Reading a nanobody interface on an XRE-family transcriptional regulator

The starting design is a 122-residue nanobody that lays its CDR3 along a loop and helix of the target, a Sphaerotilaceae transcriptional regulator with an XRE-family helix-turn-helix domain.

Target sequence: MTTRPQTPLKRGRPPGSTSFDPATAAAFGRVVRQARLEAGISQESLAYMAGVERSYFGRVERGQNQPTLYVILKVAAALGYEAGALVTLVEQAMVEDATSAE

Starting nanobody: EVQLVESGGGLVQPGGSLTLSCAASGFTVSTYIMAWYRQAPGKKRELVAGIMPNGDTNYADSVKGRFTISRDNAKNSVYLQMNSLRAEDTAVYYCAARPRITVSDLVPKIYWGQGTLVTVSS

Numbering is sequential along each chain and follows no antibody scheme. Structures and outcomes alike are computed, not measured: each effect reflects how a structure prediction model rates the interface.

In CDR3, R98 hydrogen-bonds to the backbone of target L79, residues 100 to 103 run along target G80 to A85, and L106 rests on the helix that follows. In CDR2, M52 meets target A78 and N58 meets target M49. Framework residues Y37 and L47 sit against target A39 and G40, while the binder's D61 lies near the like-charged target E44.

Round 1 changes R to V at position 98 and P to Y at position 99. R98 leans on target A39 as well as bonding to L79, whereas P99 has no steady partner. The variant comes out far behind in the prediction, with no reliable placement on the target. Losing the arginine's hydrogen bond or the proline's stiffness could each be responsible.

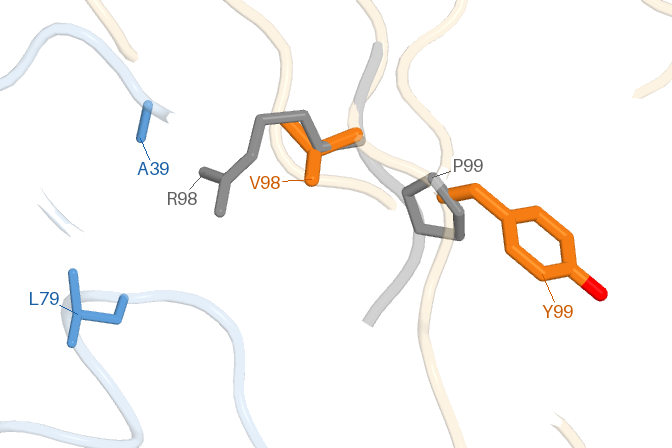
R to V at position 98 and P to Y at position 99, laid onto the earlier pose near target A39 and L79, with old side chains gray, new ones orange and target residues blue. Only one of the repeated predictions is pictured each time, with dashes for its possible hydrogen bonds; a bond that most other predictions lack is treated as absent in the text.

Round 2 substitutes I to Y at position 101, where the isoleucine lies against target Y81 and pairs its backbone with those of G80 and E82. Predicted binding is far weaker, and the model cannot settle on a pose. The ring may be too bulky where the two backbones run so close.

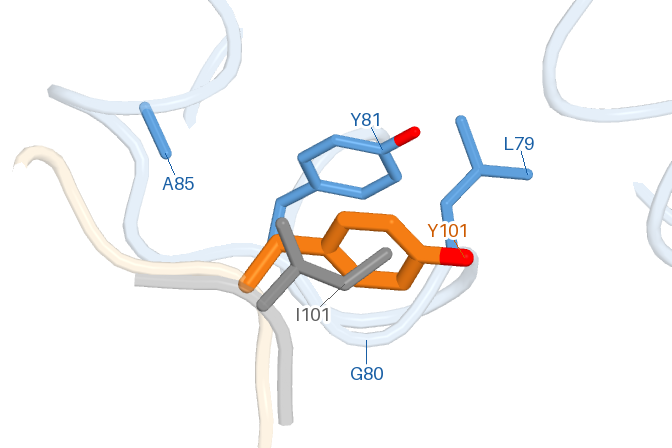
I to Y at position 101, with target L79, G80, Y81 and A85.

Round 3 takes the same residue, with the same partners, from I to P at position 101. The prediction is essentially level, and the start remains the incumbent. Proline keeps the contact with target Y81 and the bond to E82 but loses the bond to G80, as fits a residue with no amide hydrogen. Binder R100 picks up target Y81, which may compensate, although M52 leaves target A78 and V103 leaves target A85.

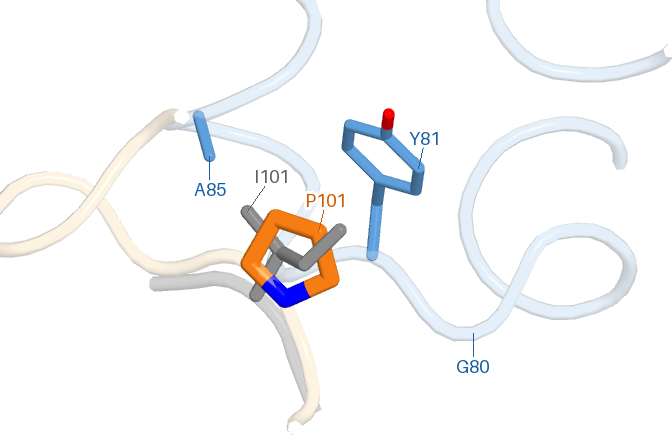
I to P at position 101, with target G80, Y81 and A85.

Round 4 makes one substitution, R to I at position 98, replacing the side chain that reaches target A39 and L79. This is expected to be a much weaker binder, and no trustworthy complex emerges. With P99 intact, the loss belongs to position 98, probably because a short, branched hydrocarbon has neither arginine's reach nor its hydrogen-bond donors.

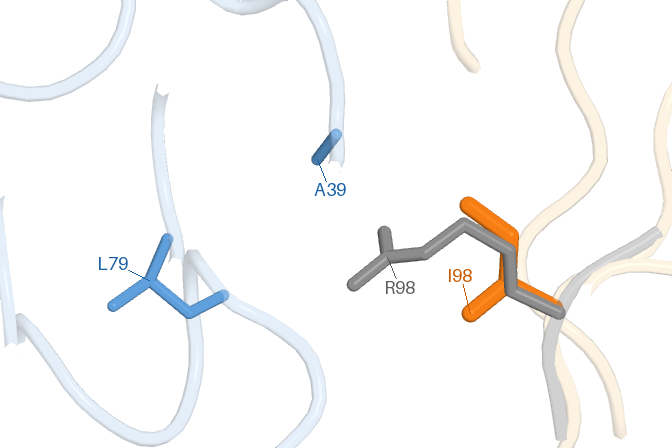
R to I at position 98, laid onto the earlier pose, with target A39 and L79.

Round 5 pairs I to V at position 33 with N to D at position 58. I33, in CDR1, only grazes target L79 and G80, while N58 rests on target M49. The pair falls behind in the prediction. V33 still brushes target G80, and D58 keeps target M49 while adding a hydrogen bond to S45. Partly burying a charge may cost more than that bond repays, though the two substitutions are not separated.

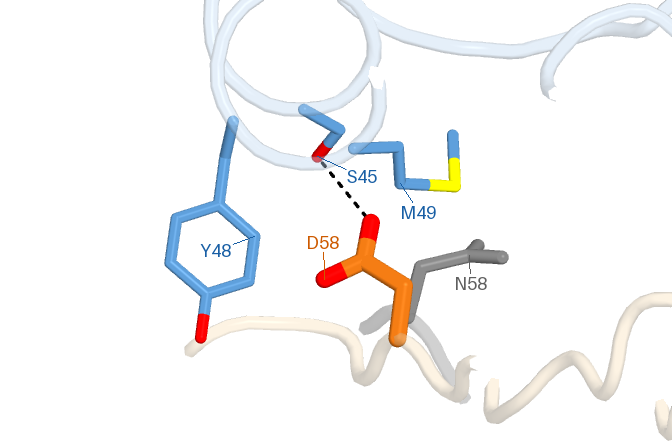
N to D at position 58, with target S45, Y48 and M49.

In round 6 the substitutions are I to L at position 33, at the fringe of target L79 and G80, and I to Q at position 101, over target Y81. Predicted binding is weaker. L33 has no lasting contact, while Q101 keeps both backbone bonds and the packing. A polar side chain may suit the target's ring less well, but position 33 could equally be the cause.

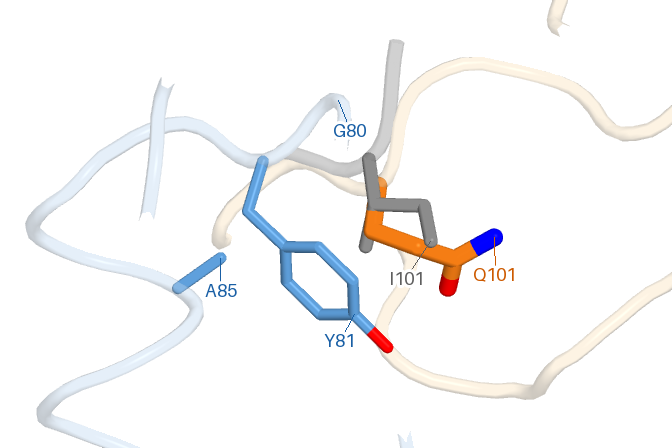
I to Q at position 101, with target G80, Y81 and A85.

Round 7 changes P to N at position 108, a CDR3 residue resting on target E38. The variant is expected to be a weaker binder. The asparagine hydrogen-bonds to that glutamate, but the pose shifts: binder L47 and I110 gain target M49 and A39, while binder M52 and L106 lose target A78 and L89. The proline probably helps hold the loop in shape.

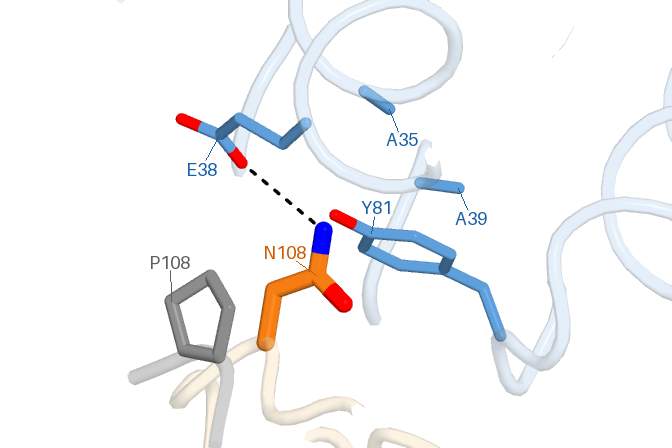
P to N at position 108, with target A35, E38, A39 and Y81.

Round 8 tries P to M at position 99, where the proline makes no consistent contact with the target. It comes out behind in the prediction. The methionine merely skims target G80, so the contacts explain little; a more flexible CDR3 is one possibility.

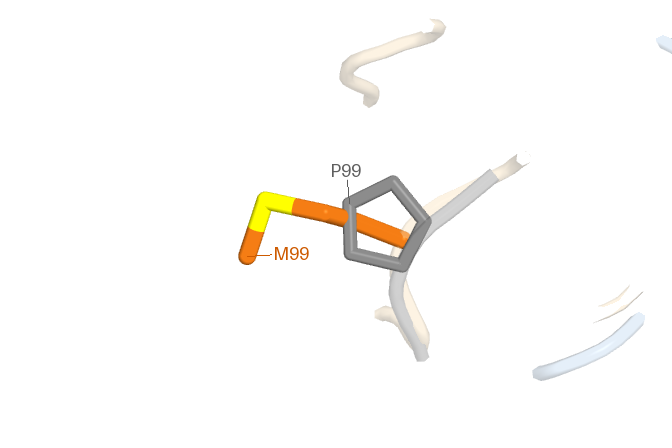
P to M at position 99, with no target residue near enough to draw.

Round 9 substitutes N to Y at position 58, the CDR2 residue lying on target M49. Predicted binding is stronger, and this variant becomes the incumbent. The tyrosine covers both target Y48 and M49; elsewhere binder Y37 gains target G40 and M52 loses target A78. A broad ring plausibly matches these aromatic and sulfur-bearing side chains better than a small amide does.

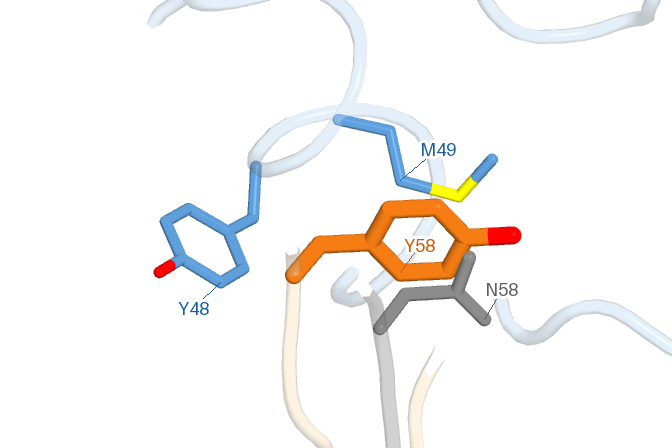
N to Y at position 58, with target Y48 and M49.

Round 10 changes D to I at position 56, a CDR2 aspartate with no regular partner on the target. The variant comes out ahead in the prediction and is carried forward. I56 takes over target Y48 from Y58, which now lies on target I41 and M49. Binder M52 also reaches target M49, while Y37 gives up target G40. The likely gain is a nonpolar contact in place of a charge beside a hydrophobic patch.

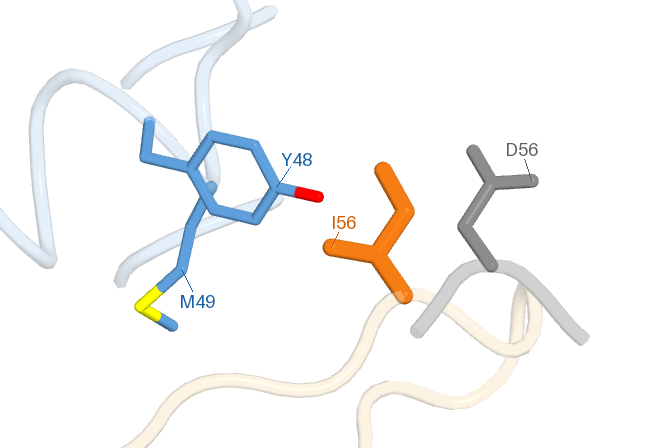
D to I at position 56, with target Y48 and M49.

Round 11 makes the substitution Y to D at position 58, replacing the ring that covers target I41 and M49. Predicted binding is much weaker than the incumbent's. The aspartate hydrogen-bonds to target S45 but holds neither hydrophobic residue, and binder L47 also loses target I41, though R98 gains packing against target A39. As round 5 hinted, that polar bond seems a poor trade here.

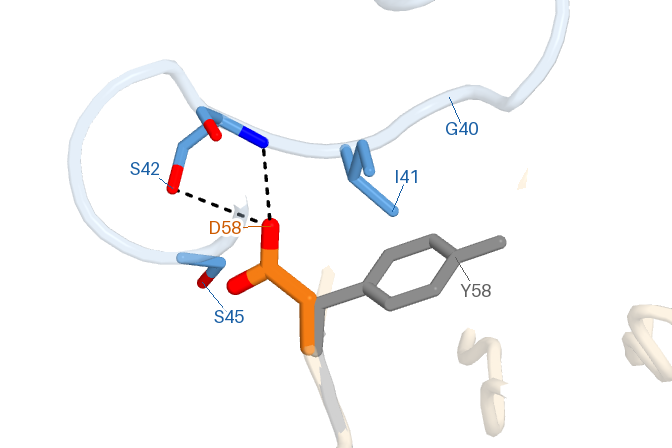
Y to D at position 58, with the old binder laid onto the new pose, near target G40, I41, S42 and S45.

Round 12 combines Y to R at position 58 with R to Q at position 100. The tyrosine sits on target I41 and M49, and the arginine lies against target E82. The combination lands far behind in the prediction, and its position on the target is uncertain. Putting a charge on the hydrophobic patch and removing one beside a glutamate could both hurt.

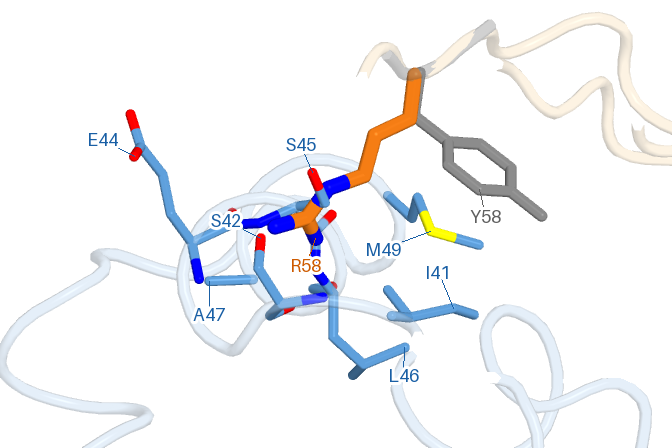
Y to R at position 58, laid onto the earlier pose, with target residues including I41, E44, S45 and M49.

Round 13 changes L to H at position 106, where the leucine nestles among target A85, T88 and L89. The result is expected to be a far weaker binder. Histidine makes no stable contact at all, suggesting that this largely nonpolar helix face suits an aliphatic side chain better than a flat, polar ring.

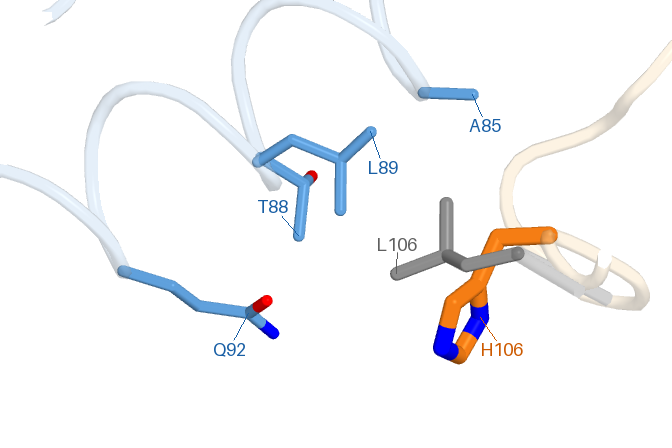
L to H at position 106, with target A85, T88, L89 and Q92.

Round 14 brings I to V at position 56 and V to L at position 103. I56 touches target Y48, while V103 lies over target G84 and A85 and bonds through its backbone to E82. Predicted binding is weaker. V56 hardly reaches target Y48 and M49; L103 keeps the valine's contacts, but binder L106 slips off target T88. Either lost reach at 56 or added bulk at 103 could account for it.

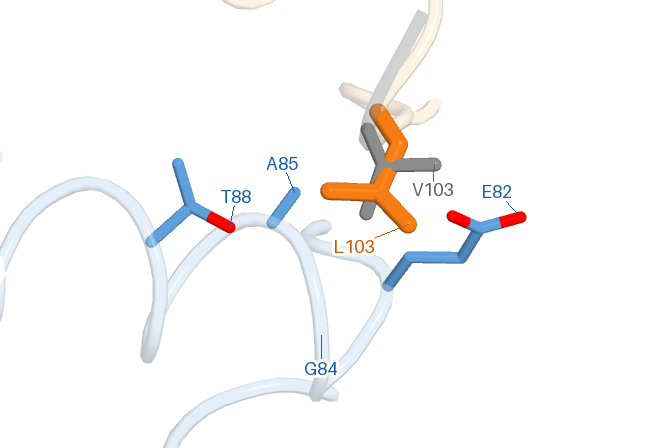
V to L at position 103, with target E82, G84, A85 and T88.

Round 15 brings T to S at position 31 and I to V at position 101. T31, in CDR1, has no steady contact, and I101 runs along target G80, Y81 and E82. This pair comes out ahead in the prediction and becomes the incumbent. S31 remains unengaged and V101 keeps the same partners, so the contacts do not explain the gain, and neither substitution can claim it alone.

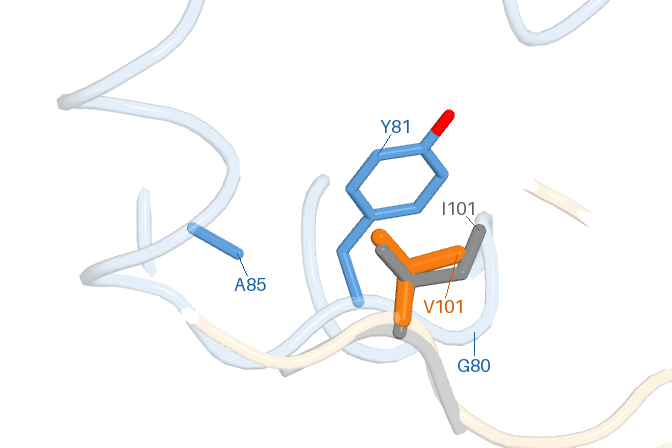
I to V at position 101, with target G80, Y81 and A85.

Round 16 substitutes V to Y at position 101, where valine meets target Y81 and bonds backbone to backbone with G80 and E82. Predicted binding is far weaker, and the incumbent stands. The tyrosine retains those contacts, so they offer no explanation, but together with round 2 the result suggests that a large ring strains the fit.

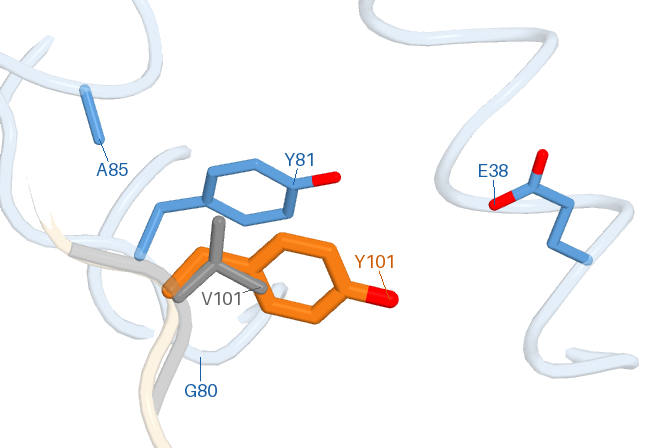
V to Y at position 101, with target E38, G80, Y81 and A85.

The best design overall is the one from round 15, which differs from the start by S31, I56, Y58 and V101. It comes out far ahead of the start in the prediction, with a confidently modelled interface.

Final nanobody: EVQLVESGGGLVQPGGSLTLSCAASGFTVSSYIMAWYRQAPGKKRELVAGIMPNGITYYADSVKGRFTISRDNAKNSVYLQMNSLRAEDTAVYYCAARPRVTVSDLVPKIYWGQGTLVTVSS

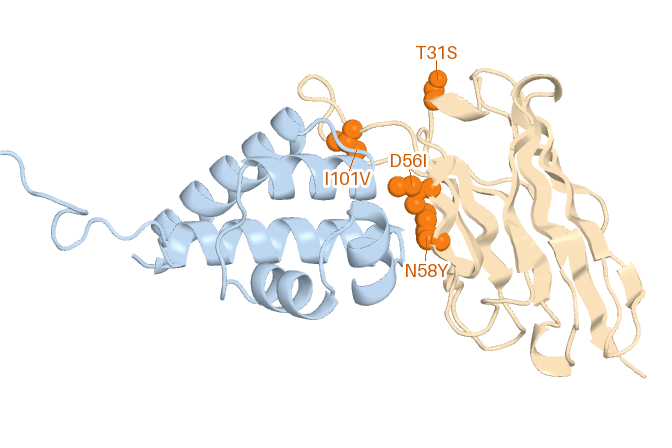
The whole final complex, with the target pale blue, the binder pale orange and the side chains that differ from the start as orange spheres.

The predictions favor a binder that holds this target in two places. One is the stretch from target L79 to L89, where CDR3 makes backbone hydrogen bonds through positions 101 and 103. It favors arginine at 98 to reach the backbone of target L79, a compact nonpolar residue at 101 against target Y81, and leucine at 106 on the helix. Prolines at 99 and 108 are preferred to the replacements tried, probably for loop shape. R100 and V103 are reasonable to keep, though neither was changed alone.

The other is the hydrophobic patch of target I41, Y48 and M49, where the predictions favor isoleucine at 56 and tyrosine at 58, flanked by binder M52, L47 and Y37. They disfavor aspartate at 58 and possibly any charge there, tyrosine at 101, histidine at 106 and short branched residues at 98. On this surface, a new side-chain hydrogen bond is not expected to make up for lost nonpolar packing.